Side-chain swaps in a nanobody modelled against a protein from an uncultured bacterium

The starting design was a nanobody (VHH) of 115 residues that sat, mainly through CDR2, against several strands and adjoining loops of its target, a protein from uncultured bacterium extrachromosomal DNA RGI00267. However plausible they seem, the structures and binding effects described here were all computed, and none was measured.

Target sequence, possibly a single domain: MTYNVYSIRDHLTGFLQPVVEQSDPVALRNFSLTINRYPKEQGHTLTTWRPSDFDFFRIGTFNTDTGELVAEQPPMLIASGLSVVDKEDSNG

Starting design: EVQLVESGGGLVQAGESLRLSCAASGSVSDILQMGWYRQPPGKQREGVAAIYHNGSPEYAESVKGRFAISKANAKNTVYLQMNSLRPEDTAVYYCKVNDARGEYWGQGTQVTVSS

The predicted pose of the binder on its target:
Amino acid sequence: MTYNVYSIRDHLTGFLQPVVEQSDPVALRNFSLTINRYPKEQGHTLTTWRPSDFDFFRIGTFNTDTGELVAEQPPMLIASGLSVVDKEDSNG
Amino acid sequence: EVQLVESGGGLVQAGESLRLSCAASGSVSDILQMGWYRQPPGKQREGVAAIYHNGSPEYAESVKGRFAISKANAKNTVYLQMNSLRPEDTAVYYCKVNDARGEYWGQGTQVTVSS
Repeated sequence: MTYNVYSIRDHLTGFLQPVVEQSDPVALRNFSLTINRYPKEQGHTLTTWRPSDFDFFRIGTFNTDTGELVAEQPPMLIASGLSVVDKEDSNG
Repeated sequence: EVQLVESGGGLVQAGESLRLSCAASGSVSDILQMGWYRQPPGKQREGVAAIYHNGSPEYAESVKGRFAISKANAKNTVYLQMNSLRPEDTAVYYCKVNDARGEYWGQGTQVTVSS
């Protein structure tokens, strides 16, 4: 079975610890949850956390049958951090 | 609908240069990335270069230092400057654009590099 490998790219520090997911929609949902929870769960203030500093990339694949890890070149930009900022009060 | 129009392909000798361009038209939303892929004869399509919404480029290792990607935001156009061309660069080159709705591909332009 082949999983996609994803990483959040921090504009200041580079690619963060990667994760695997079966599909881009699942990965994107998890990225959105991360961006919208990060200030509370990590203890960061709003002055140190800016969604615009983060982009979400698909960076490769991982095959669970063979253990093969293959890079996607160039990395695929799935979404910007700004594009997933919580809009819960929007009724539109 | 989004339409991609590639141009600039052709036949050149090894060591020469070509510049590809690709213009996106139609109902294009905010573009996340634009890029170039290529399919050499008898091989799978492979990534060549991308330029992201913030202007950052990425390249395949085989083309680093020889190819340069750039864009003109006002025209929704991406360019690929291909220098020091080699016979192994022979391929159909495809433009790709991604926006919030998905990815769009051009029909391809042939680049042939003879020795």

Residues are numbered sequentially along each chain, not by an antibody scheme. In the binder's CDR2, A50 rested on target P74, while Y52 lay against target F57 and L77 and hydrogen-bonded to the backbone of P75. Binder H53 reached target D55 and L77, and binder E58 formed a salt bridge with target R9 while leaning on P75. From CDR1, Q33 hydrogen-bonded to the backbone of target L77, and from CDR3, N98 met target M76.

The first step, H53I, replaced the histidine that hydrogen-bonded to target D55 and touched L77. The variant ranked worse than the starting design. It could not be placed reliably on the target, perhaps because isoleucine has no polar side-chain group to offer the aspartate.

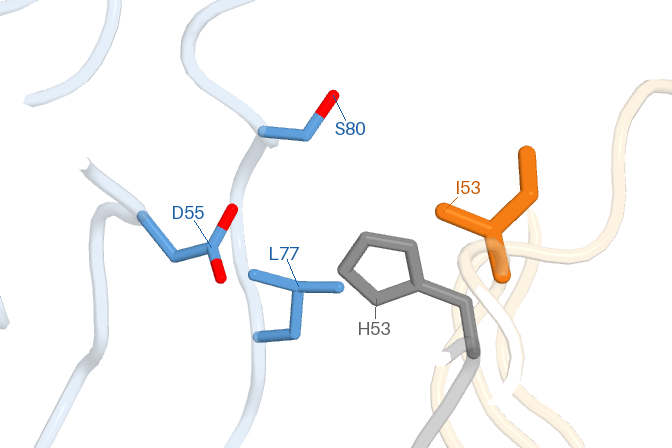
H53I beside target D55, L77 and S80, with the old side chain in gray, the new one in orange and target residues in blue. Only one of the repeated predictions is pictured each time, with dashes for its possible hydrogen bonds; the text goes by what most predictions agree on, which may be fewer bonds.

A50V/Y52P changed the alanine on target P74 and the tyrosine spanning target F57, P75 and L77. Predicted affinity fell, and no dependable binding geometry emerged. Proline removes the aromatic ring and constrains the backbone, while valine might crowd P74, so either swap could have been responsible.

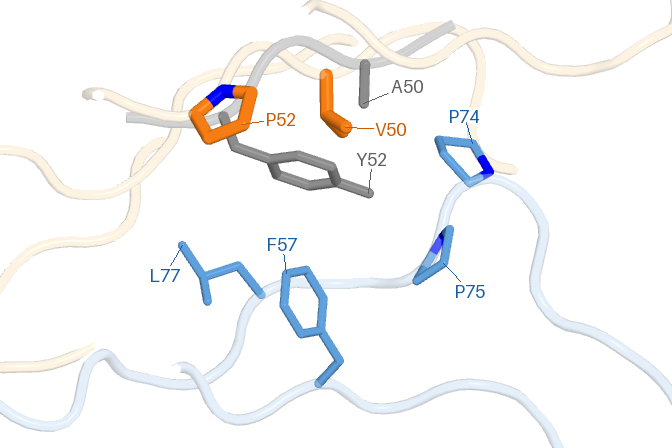
A50V/Y52P with target F57, P74, P75 and L77.

L32S/E103K altered two peripheral residues: L32 in CDR1 grazed target L77 and I78, and E103 in CDR3 grazed target M76. The pair was expected to hurt binding. The binder's position became uncertain, and such faint original contacts did not explain why.

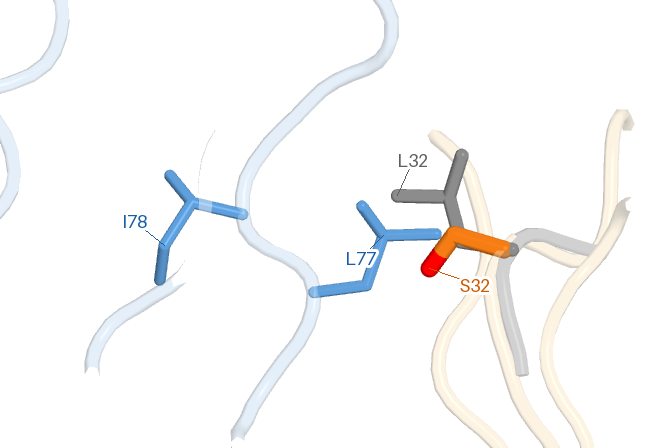
L32S near target L77 and I78, with the variant laid onto the earlier design's pose.

S56R replaced a CDR2 serine that had no lasting contact with the target. This design ranked better and became the current lead. The arginine lay against target R9, despite their shared positive charge. Arginines can stack through their flat guanidinium groups, and packing of this kind may have outweighed the repulsion.

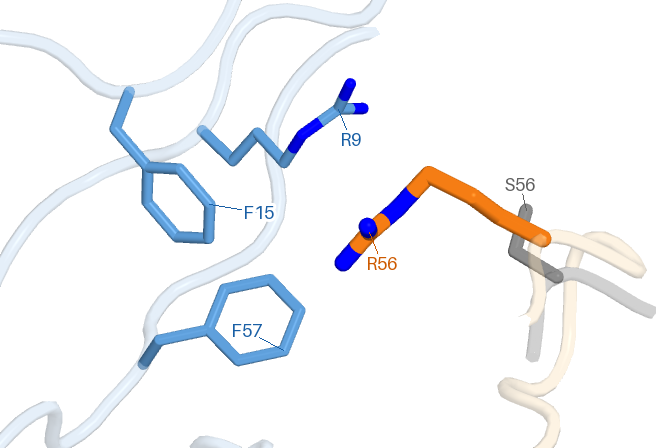
S56R with target R9, F15 and F57.

On that background, A50S/Y52G returned to the residues covering target P74, P75, F57 and L77. Binding was predicted to weaken greatly, and the complex had no well-defined arrangement. Glycine leaves nothing to cover the hydrophobic surface beneath the tyrosine, a likely cause, although the more polar serine may have contributed.

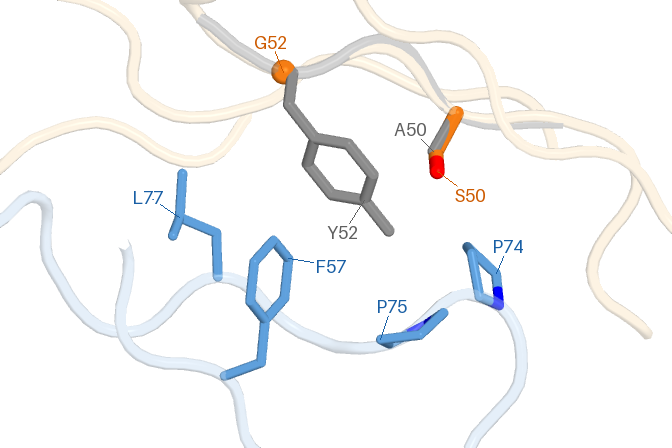
A50S/Y52G laid onto the earlier design's pose, with target F57, P74, P75 and L77.

R56S/R101Y removed the arginine lying on target R9 and changed a CDR3 arginine that had no stable partner. The result ranked worse than the current lead. Neither new residue engaged the target, though binder E58 regained its starting salt bridge with R9. That bridge apparently did not make up for the lost packing.

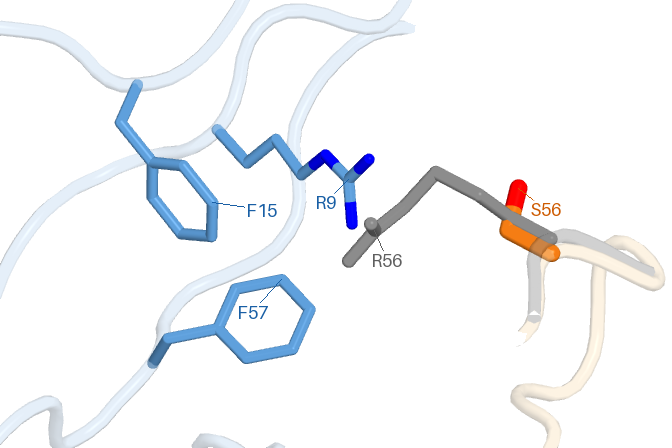
R56S, from the pair R56S/R101Y, with target R9, F15 and F57.

R56S/A100L combined the same reversion beside target R9 with a swap at a CDR3 alanine that made no consistent contact. Predicted affinity fell sharply, and the binder could not be docked with confidence. Since reversion alone would simply have restored the starting design, the leucine may have added a penalty, but the contacts did not show how.

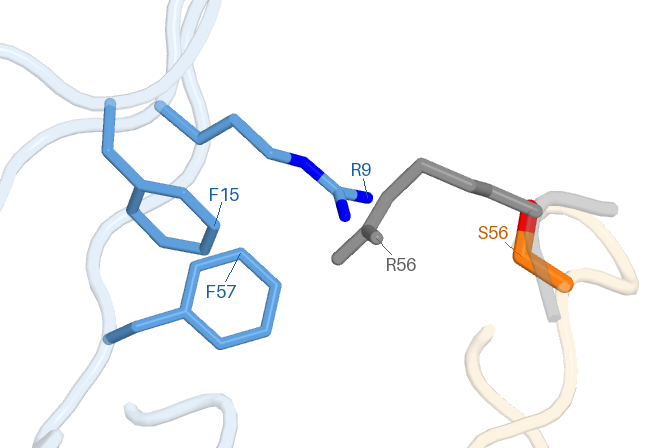
R56S, from the pair R56S/A100L, with target R9, F15 and F57.

Y52V changed only the tyrosine that lay on target F57 and L77 and bonded to the P75 backbone. It ranked far worse, leaving no trustworthy model of the complex. Hydrophobic character alone seemed insufficient here, since valine has neither the reach of the ring nor its hydroxyl.

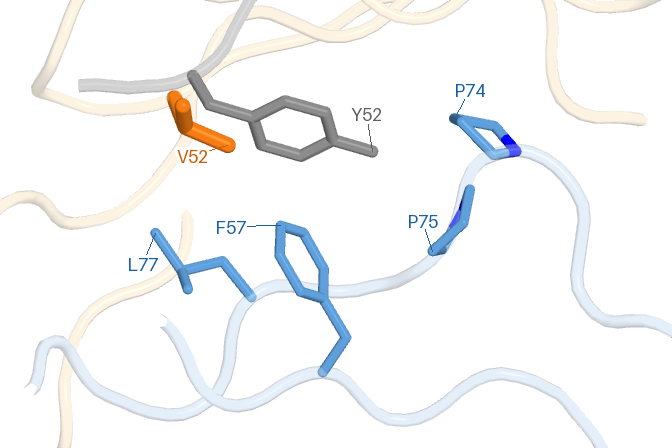
Y52V with target F57, P74, P75 and L77.

L32R/Y52W enlarged that same aromatic residue and put a charge in place of the leucine, which in the current lead rested on target L77. The combination was predicted to weaken binding. The binder shifted, with R32 forming a salt bridge to target D55, touching target H11 and D53, and bonding to the backbone of target S52. Binder W52 lay against target R9, F15, F57 and P75, and CDR3 gained contacts with target L77 and S80. However, binder Q33 and H53 lost their hydrogen bonds to L77 and D55, which may have cost more than the new contacts returned.

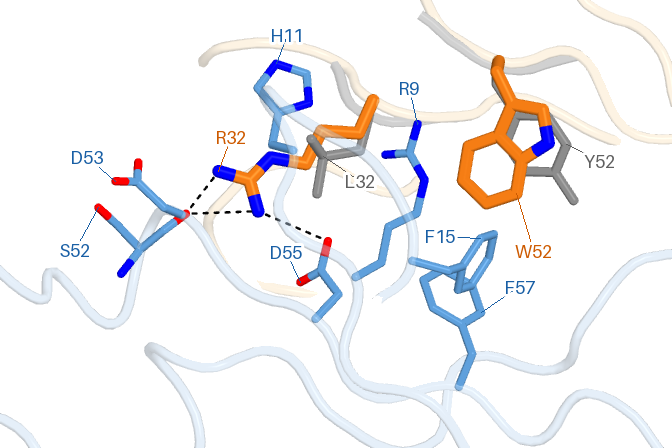
L32R/Y52W with target R9, H11, F15, S52, D53, D55 and F57, the old binder laid onto the new pose.

Q33E/H53F changed both of those hydrogen-bonding residues, of which Q33 also touched target M76 and H53 target L77. Predicted affinity dropped steeply, and no clear placement was found. Glutamate cannot donate a hydrogen bond as glutamine does, and phenylalanine cannot form one with D55. Either loss could have mattered.

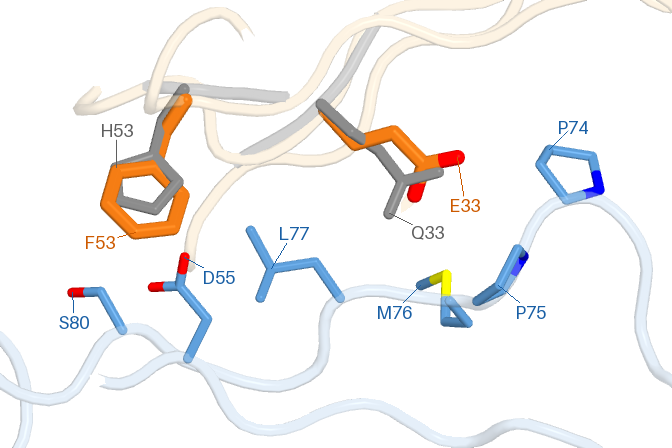
Q33E/H53F laid onto the earlier design's pose, with target residues including D55, M76 and L77.

Y59G/K96R swapped a CDR2 tyrosine without persistent target contact and a CDR3 lysine that only brushed target M76. Predicted affinity rose, and both swaps joined R56 in the current lead. R96 now packed against M76, while binder N98 lost its contact there. The broader end of arginine may cover methionine better than lysine does, although this step did not separate the two swaps.

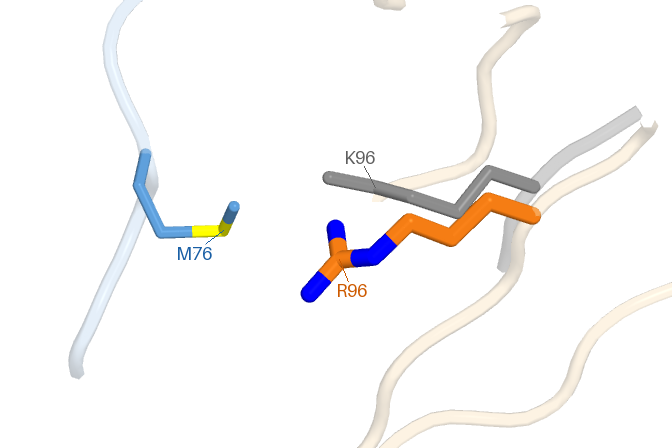
K96R beside target M76.

Q33F/N98V replaced the glutamine bonded to the backbone of target L77 and the now unengaged asparagine. These swaps were expected to hurt binding severely, and the binder's orientation was left unresolved. Loss of the backbone hydrogen bond was a plausible reason, though the bulk of phenylalanine or an effect of valine on CDR3 could not be excluded.

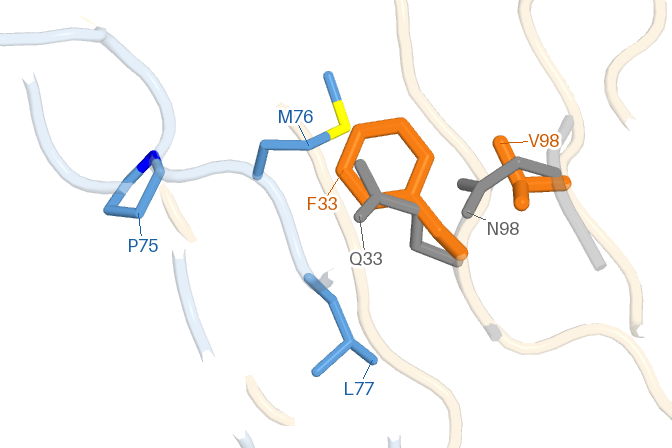
Q33F/N98V laid onto the earlier design's pose, with target P75, M76 and L77.

L32Y/N54R changed the leucine on target L77 and a CDR2 asparagine that skimmed target H11 and D55. Predicted affinity was essentially unchanged, so the current lead stayed. Y32 spread across target L77, I78 and A79, while R54 touched target H11, formed a salt bridge with D55 and bonded to the backbone of target S52. Binder N98 gained a hydrogen bond to the L77 backbone, and binder H53 lost its packing on L77. The added contacts brought no net benefit, possibly because burying and ordering larger side chains has its own cost.

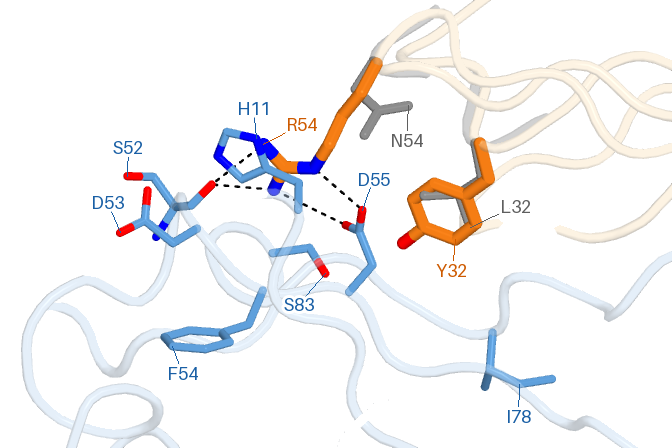
L32Y/N54R with target residues including H11, S52, D55 and I78.

R56K kept the positive charge of the arginine lying against target R9 but changed its shape. The design ranked far worse. Lysine stayed near R9 without packing on it, and binder E58 lost contact with target P75, although binder N98 gained a bond to the backbone of target L77. Lysine probably retained the repulsion without the compensating contact.

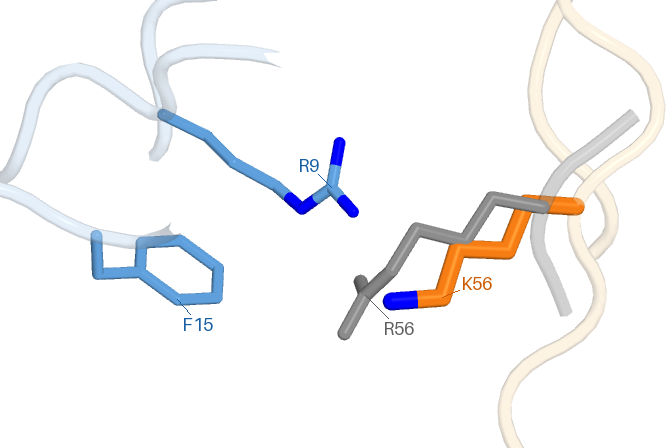
R56K with target R9 and F15.

Q33K/R56P altered both the glutamine bonded to target L77 and the arginine on target R9. A large loss of affinity was predicted, with no credible docking arrangement. Both interactions were probably disrupted, and proline may also have distorted CDR2.

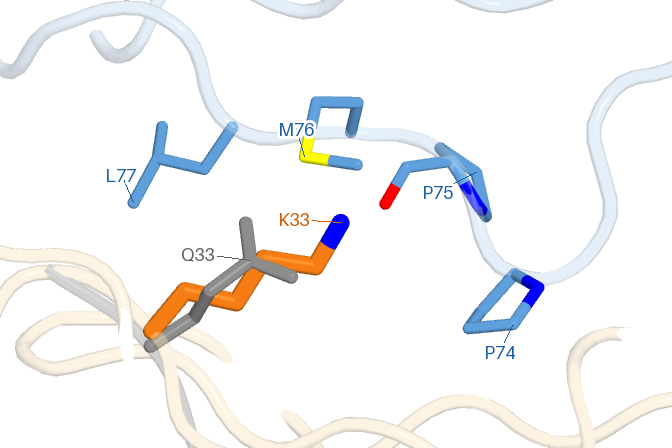
Q33K laid onto the earlier design's pose, with target P74, P75, M76 and L77.

R56N put a shorter, neutral amide in place of the arginine against target R9. This was expected to hurt binding. Asparagine scarcely reached R9, suggesting that relief from charge repulsion was worth less than the packing given up.

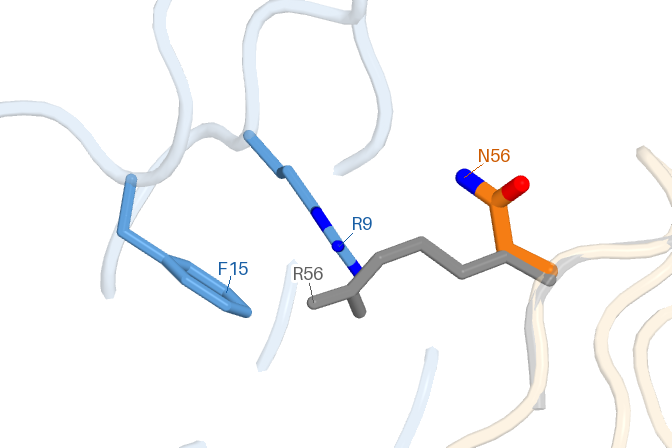
R56N with target R9 and F15.

R56S, this time alone, returned the partner of target R9 to its original serine. It ranked worse than the current lead. Serine made no sustained contact, which supported the inference that arginine's reach still mattered with G59 and R96 present.

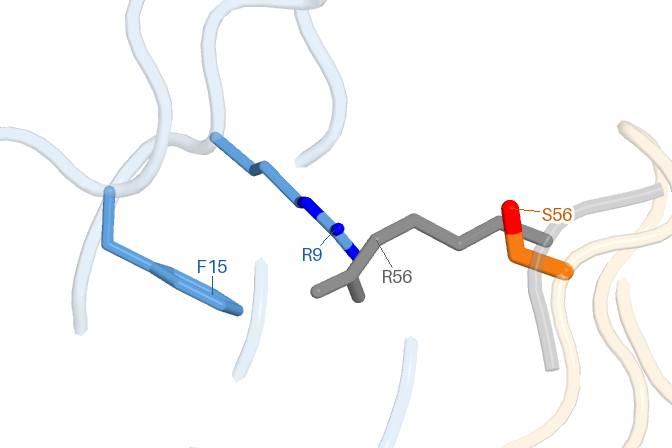
R56S with target R9 and F15.

G59Y/N98D restored the CDR2 tyrosine and introduced an acid into CDR3, at positions where neither old residue had a regular target contact. The pair was predicted to strengthen binding and was kept. Y59 only brushed target Q73 and P74, D98 found no stable target partner, and binder H53 lost its packing on target L77. These contacts did not explain the gain, and neither swap could be credited alone.

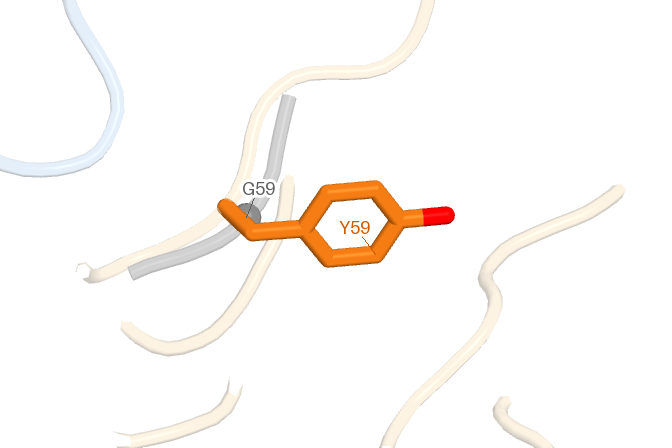
G59Y, with no target residue close enough to be drawn.

That design was the best overall. It differed from the start by S56R/K96R/N98D and ranked far better, although its interface was predicted with only moderate confidence.

Final design: EVQLVESGGGLVQAGESLRLSCAASGSVSDILQMGWYRQPPGKQREGVAAIYHNGRPEYAESVKGRFAISKANAKNTVYLQMNSLRPEDTAVYYCRVDDARGEYWGQGTQVTVSS

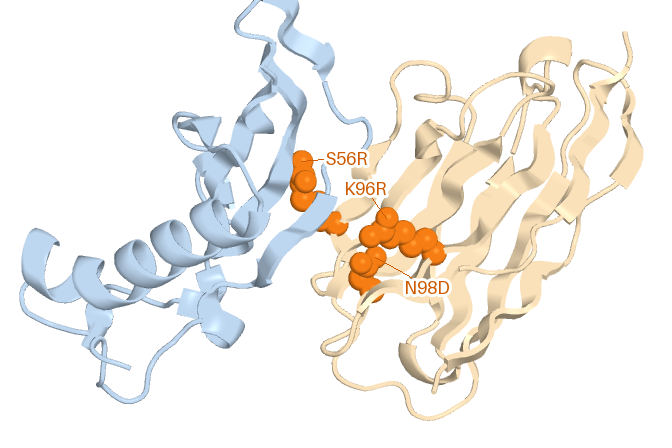
The whole final complex, with the target in pale blue, the binder in pale orange and the side chains that differ from the start as orange spheres.

Taken together, the predictions favored a binder that covered the target stretch from P74 to L77 and hydrogen-bonded to its backbone. This called for tyrosine at binder position 52, lying on target F57 and L77 and bonding to P75, and apparently for glutamine at 33 bonding to L77 and a small residue at 50 over P74, though those two were never changed alone. The hydrogen-bonding histidine at binder position 53 suited target D55. At 56, arginine against target R9 was preferred to serine, asparagine and especially lysine. Arginine at 96 on target M76 and aspartate at 98 were each supported only as part of a pair. Around this core, binder L32 and E58 packed on the target, N54 hydrogen-bonded to target H11, and framework E61 made a backbone hydrogen bond with target Q73.

The predictions disfavored removing the ring at binder position 52, replacing the hydrogen-bonding residues at 33 and 53, and treating lysine as equivalent to arginine at 56. Larger side chains at 32 and 54 added contacts but, in the combinations tried, brought no expected gain in binding.